# Designing a minibinder for a zinc-binding protein

Target, a zinc-binding protein or possibly one domain of it: MDIQVAKVGVVSCSGEEIPEGTLCRLACRRVLDERPGETVTICLPLFIAGGEEERTFASNYPTITVDGCDKLCAAKATEMLSGKPSKSLSIPEILQKHGLTPPVKLRHFGPEEEAAVKAVAAEIARAVDEVLEEE

Starting binder, 78 residues long: GYYYYGYYYYLYGSSIEERAQNLIDFAKEMGFPYEVEKYYDENGEAKRIELYIDFSNSHLLIVFDREKREMKIYFRDQ

The site on the target combines helices and loops. The helices offer nonpolar side chains, including Pro45, Leu46, Ile48, Ala49, Cys73, Ala77 and Met80, alongside charged ones such as Glu54, Arg55 and Lys76. The loops contribute Cys13 through Ile18, Gly50, Gly51, Cys69, Lys71 and Arg107, among others.

All structures and binding effects here are computed predictions, not measurements. Each round compares one binder mutation with the baseline, the best design up to that point.

## Round 1: Position 56

Should glutamate be adopted in place of Ser56, the target is predicted to be held about as tightly. This loop serine rests against the target's Lys71, and the longer glutamate also reaches Cys69, though no salt bridge forms with the lysine. Elsewhere, binder Ser58 loses its hydrogen bond to the backbone of target Glu16, and binder Asn22 shifts its packing from Ala49 to Arg55. The changes may cancel out, and serine stays.

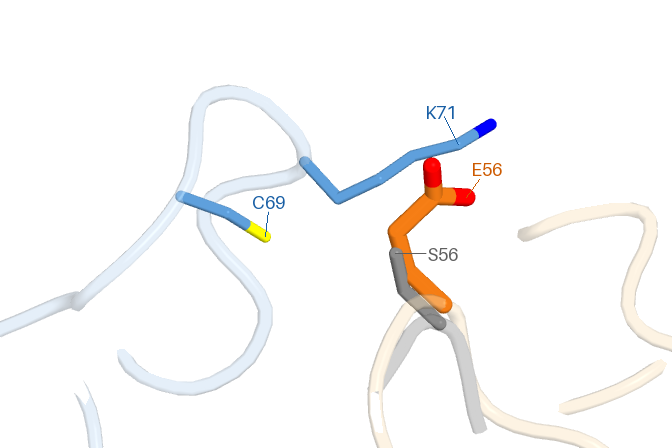
Glutamate in place of Ser56 near target Cys69 and Lys71, with the old side chain gray, the new one orange and target residues blue. Here and below, any dashes link polar atoms that lie close in one sampled model; only those that persist from model to model count as bonds in the text.

## Round 2: Position 22

Leucine in place of Asn22 appears detrimental to predicted binding. From the binder's helix, asparagine lies against target Ala49 and hydrogen-bonds to Arg55 and the Gly50 backbone. With leucine, no reliable bound arrangement emerges, so its contacts are unknown. Leucine is similar in size but cannot hydrogen-bond through its side chain, which suggests that the amide matters. Asparagine is kept.

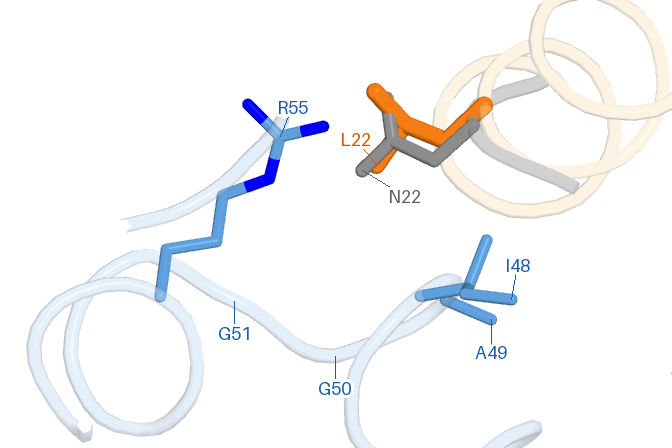
Leucine in place of Asn22, with target Ile48, Ala49, Gly50, Gly51 and Arg55.

## Round 3: Position 30

What is modeled in this case is leucine in place of Met30, and it appears to leave binding essentially unaffected. Both side chains extend from the binder's helix to lie against target Lys76. Lysine has a long hydrocarbon stem, which either nonpolar residue can probably cover. The baseline retains methionine.

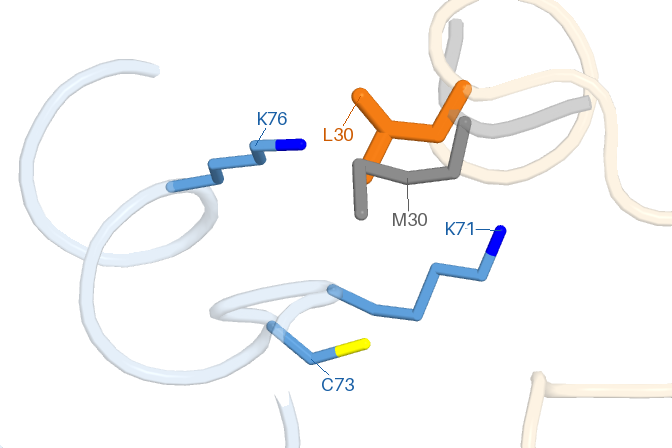
Leucine in place of Met30, with target Lys71, Cys73 and Lys76.

## Round 4: Position 60

Introduced into the binder, glutamine in place of Leu60 gives an improved predicted affinity. The leucine, on the fourth strand, only grazes target Pro45, whereas glutamine hydrogen-bonds to target Ser14. Giving that small polar residue a partner seems to outweigh the loss of the bond between binder Ser58 and the target's Glu16 backbone. Gln60 joins the baseline.

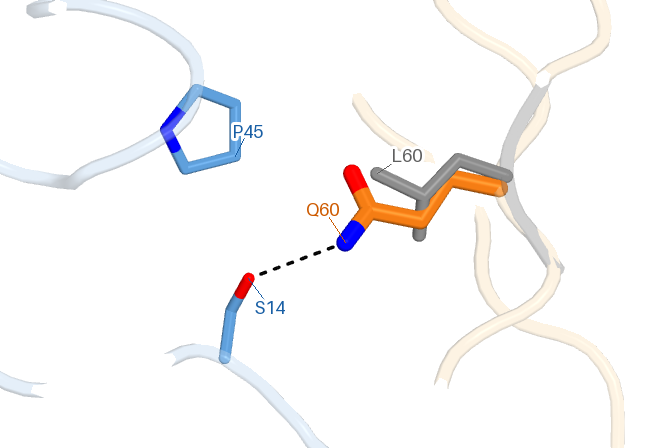
Glutamine in place of Leu60, with target Ser14 and Pro45.

## Round 5: Position 26

Predicted binding worsens with valine in place of Phe26. The phenylalanine ring projects from the helix across target Ile48, Ala77 and Met80. Valine keeps Ile48 and Met80 and picks up Leu81, but loses Ala77.

Other binder residues shift too: Met30 meets target Met80 and Phe55 meets Ile48, while Met71 lets go of Pro45 and Ala49. A small, branched side chain probably fills this nonpolar patch less well, and it is also less suited to a helix. Phenylalanine remains.

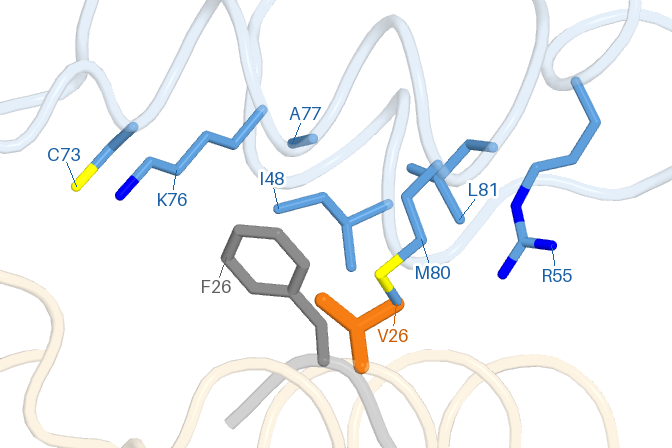
Valine in place of Phe26, with target residues including Ile48, Ala77, Met80 and Leu81.

## Round 6: Position 29

The variant with arginine in place of Glu29 is expected to bind the target about the same. Either residue leans from the helix onto target Met80, and neither forms a salt bridge with the target. Since the charge reverses with little effect, the contact probably depends on the carbon portion of the side chain. The baseline is unchanged.

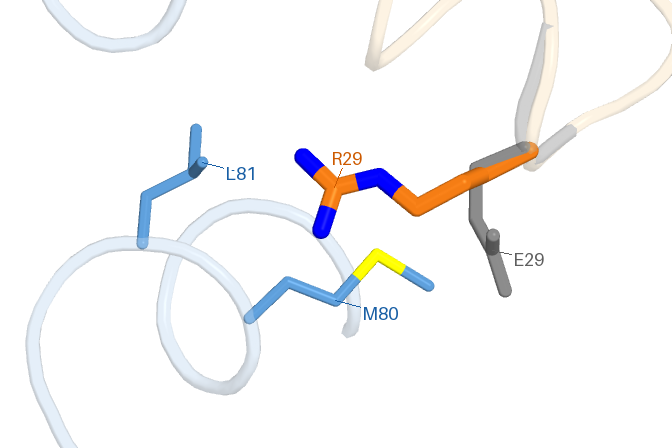
Arginine in place of Glu29, with target Met80 and Leu81.

## Round 7: Position 14

Should isoleucine be adopted in place of the binder's Ser14, the model expects the target to be held more tightly. This loop serine hydrogen-bonds to target Glu53 in the starting design, but in the current baseline it merely brushes Gly51, Glu52 and Glu53. Isoleucine settles against Gly51. Glycine leaves its backbone exposed, so a larger nonpolar side chain can plausibly lie close against it. Ile14 is carried forward.

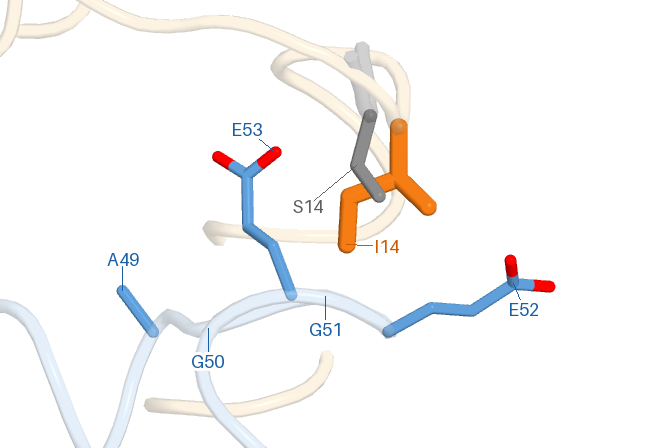
Isoleucine in place of binder Ser14, with the target stretch from Ala49 to Glu53.

## Round 8: Position 55

Leucine in place of Phe55 appears beneficial to computed binding. Phenylalanine, on the third strand, makes no consistent contact with the target, while leucine nestles against Pro45, Ile48 and Cys73. The smaller, more flexible side chain may fit this nonpolar cluster where a rigid ring does not.

The wider interface adjusts as well. Binder Tyr4 meets target Arg107, binder Phe32 meets Lys71, and binder Ser56 hydrogen-bonds to the backbone of target Ser14. Binder Asn57 gives up its backbone hydrogen bonds with target Glu16 and Glu17. Leu55 enters the baseline.

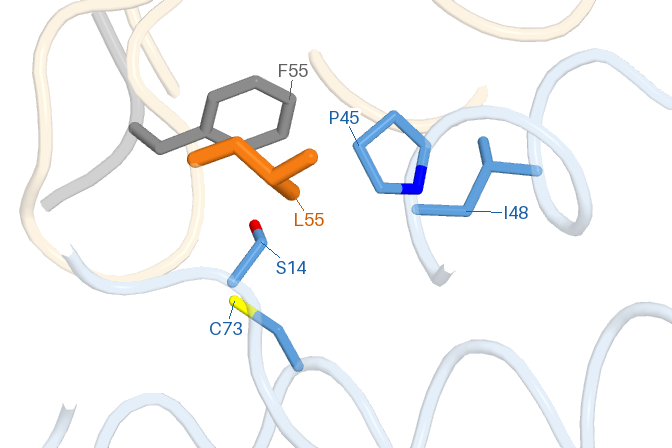
Leucine in place of Phe55, with target Ser14, Pro45, Ile48 and Cys73.

## Round 9: Position 29

Arginine in place of Glu29 is modeled again, now alongside Ile14 and Leu55, and it appears to leave binding much as it is. As before, both side chains rest on target Met80. The repeat supports the view that charge matters little here, and glutamate stays.

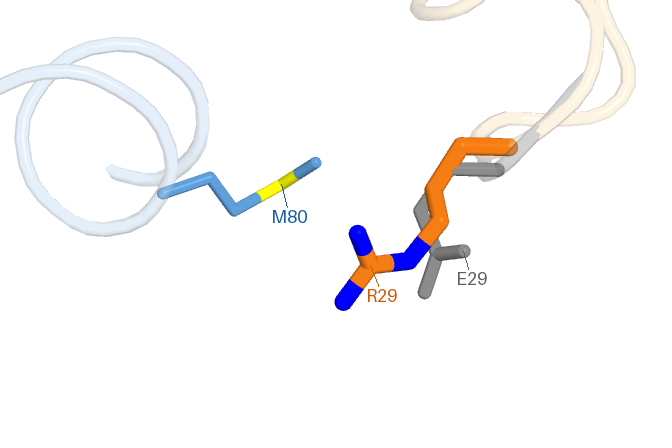
Arginine in place of Glu29, beside target Met80.

## Round 10: Position 77

With tyrosine introduced in place of Asp77, predicted affinity is roughly conserved. The aspartate sits in the binder's tail and forms a salt bridge with target Arg107, which tyrosine hardly reaches. That ion pair evidently adds little, perhaps because water competes for charges near a chain end. The mutation is not retained.

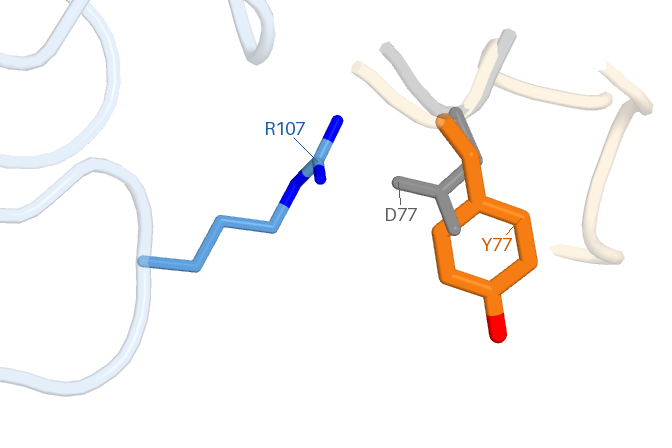
Tyrosine in place of Asp77, beside target Arg107.

## Round 11: Position 57

Modeled binding holds with alanine in place of Asn57. In the baseline, this loop asparagine touches target Cys69 and Lys71, while alanine touches Ile18 and Cys69. The amide makes no hydrogen bond to the target, which may be why a methyl group serves about as well. Asn57 stays.

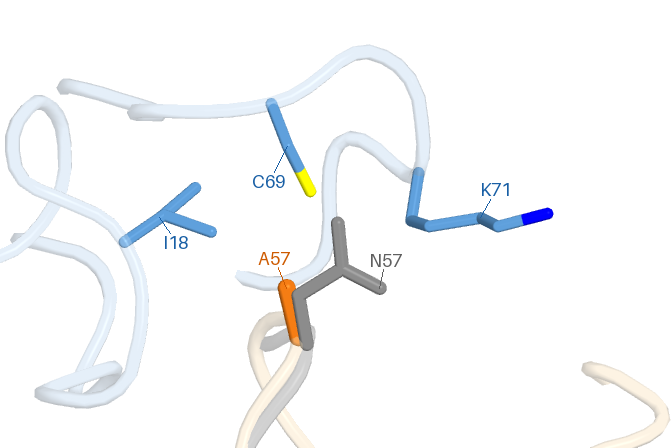
Alanine in place of Asn57, with target Ile18, Cys69 and Lys71.

## Round 12: Position 22

The variant with glutamate in place of Asn22 is predicted to bind the target far worse. Asparagine here rests on target Ala49 and hydrogen-bonds to the Gly50 backbone. Glutamate, like leucine before it, yields no dependable bound pose.

Neither replacement can donate a side-chain hydrogen bond, as asparagine can to a backbone carbonyl, so a missing donor could explain both results. Glutamate's extra length and charge may add to the cost. Asparagine is kept.

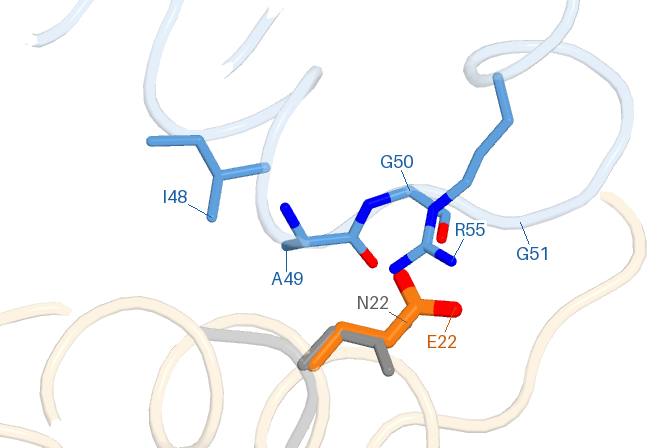
Glutamate in place of Asn22, laid onto the baseline's pose, with target Ile48, Ala49, Gly50, Gly51 and Arg55.

## Round 13: Position 76

Should lysine be adopted in place of Arg76, the predicted hold on the target stays about equal. This residue on the fifth strand hydrogen-bonds to target Arg107 through its own backbone, and lysine does the same while preserving the charge. Binder Gln78 gains a hydrogen bond to target Glu17, with no clear benefit. The baseline keeps arginine.

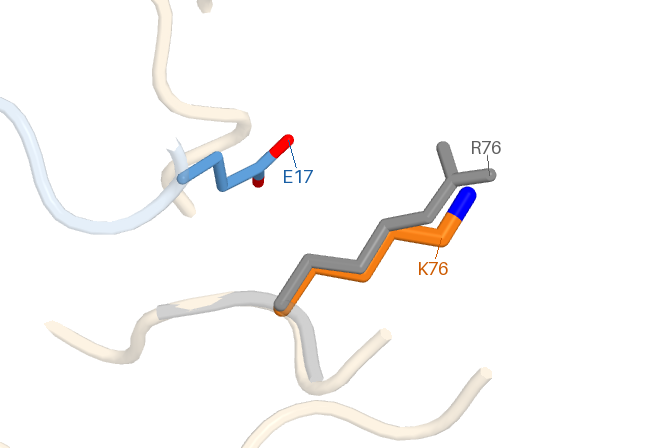
Lysine in place of Arg76, with target Glu17.

## Round 14: Position 54

Leucine in place of Asp54 appears to help predicted binding. Neither residue at this third-strand position touches the target consistently, and binder Ser56 loses a hydrogen bond to target Ser14, so the contacts do not explain the gain. Leucine generally suits a strand better than aspartate does and might steady neighboring Leu55, but that is conjecture. Leu54 is carried forward.

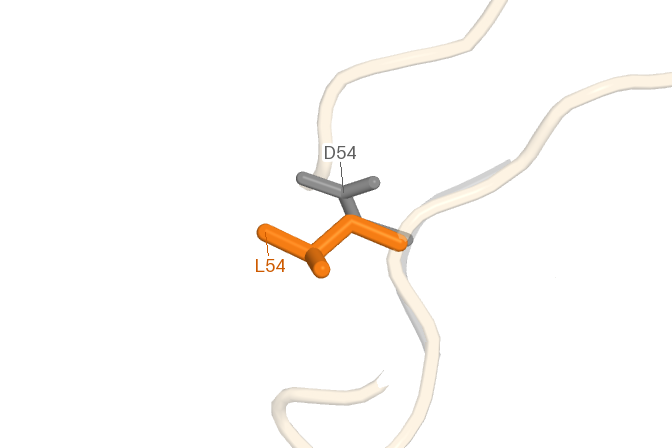
Leucine in place of Asp54, with no target residue close enough to be drawn.

## Round 15: Position 77

Here the model has asparagine in place of Asp77, and binding appears largely unaffected. The salt bridge with target Arg107 becomes a neutral hydrogen bond. Together with the tyrosine result, this suggests that a negative charge is optional at this position. Aspartate remains.

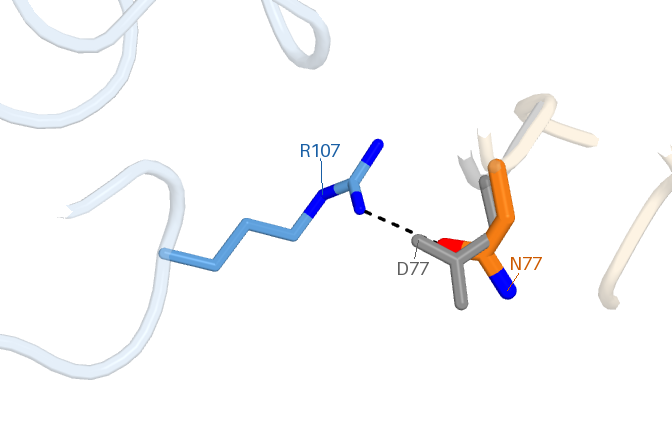
Asparagine in place of Asp77, beside target Arg107.

## Round 16: Position 75

Introduced on the fifth strand, tryptophan in place of Phe75 gives a similar predicted affinity. Phenylalanine lies against target Glu16, and the larger ring adds target Ser14. Binder Tyr7 also gains a hydrogen bond to target Arg25, and binder Ser56 comes against Cys13 and Cys73. It is unclear why these added contacts bring no advantage. The baseline keeps phenylalanine.

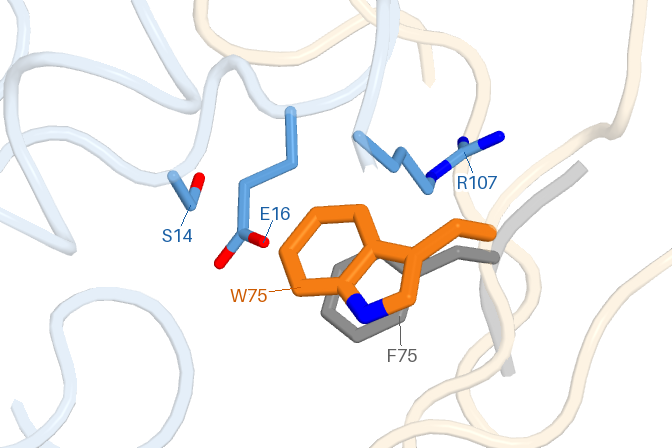
Tryptophan in place of Phe75, with target Ser14, Glu16 and Arg107.

## The resulting design

The best design overall carries isoleucine in place of Ser14, leucine in place of both Asp54 and Phe55, and glutamine in place of Leu60. It is predicted to bind far better than the starting design, and its interface is modeled with confidence.

Final sequence: GYYYYGYYYYLYGISIEERAQNLIDFAKEMGFPYEVEKYYDENGEAKRIELYILLSNSHQLIVFDREKREMKIYFRDQ

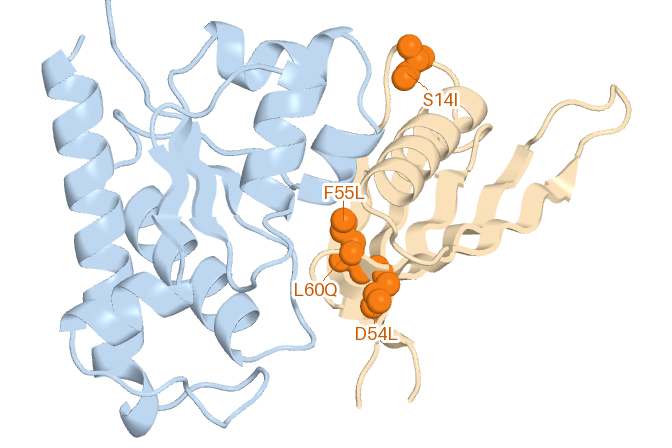
The whole final complex, with the target pale blue, the binder pale orange and the side chains that differ from the start as orange spheres.

## What this target wants from a binder

The predictions favor close nonpolar packing on the target's helices. Binder Phe26 supplies a large ring over Ile48, Ala77 and Met80, while Leu55 fits against Pro45, Ile48 and Cys73. Binder Tyr9, Leu23, Phe64, Met71 and Ile73 also cover the stretch from target Cys43 to Ala49, although these positions are untested.

Along the target's loops, the predictions favor amides at binder positions 22 and 60: asparagine for the Gly50 backbone and glutamine for Ser14. Binder Ser58 and His59, also untested, add hydrogen bonds around target Glu16 and Glu17. Nonpolar side chains are preferred at binder position 14, where isoleucine meets target Gly51, and at 54, where leucine makes no steady contact.

Binder positions 29, 30, 56, 57, 75, 76 and 77 tolerate the replacements tried, and neither an extra contact nor a salt bridge guarantees better predicted binding. The changes to avoid, according to the predictions, are shrinking Phe26 to valine and replacing Asn22 with leucine or, above all, glutamate.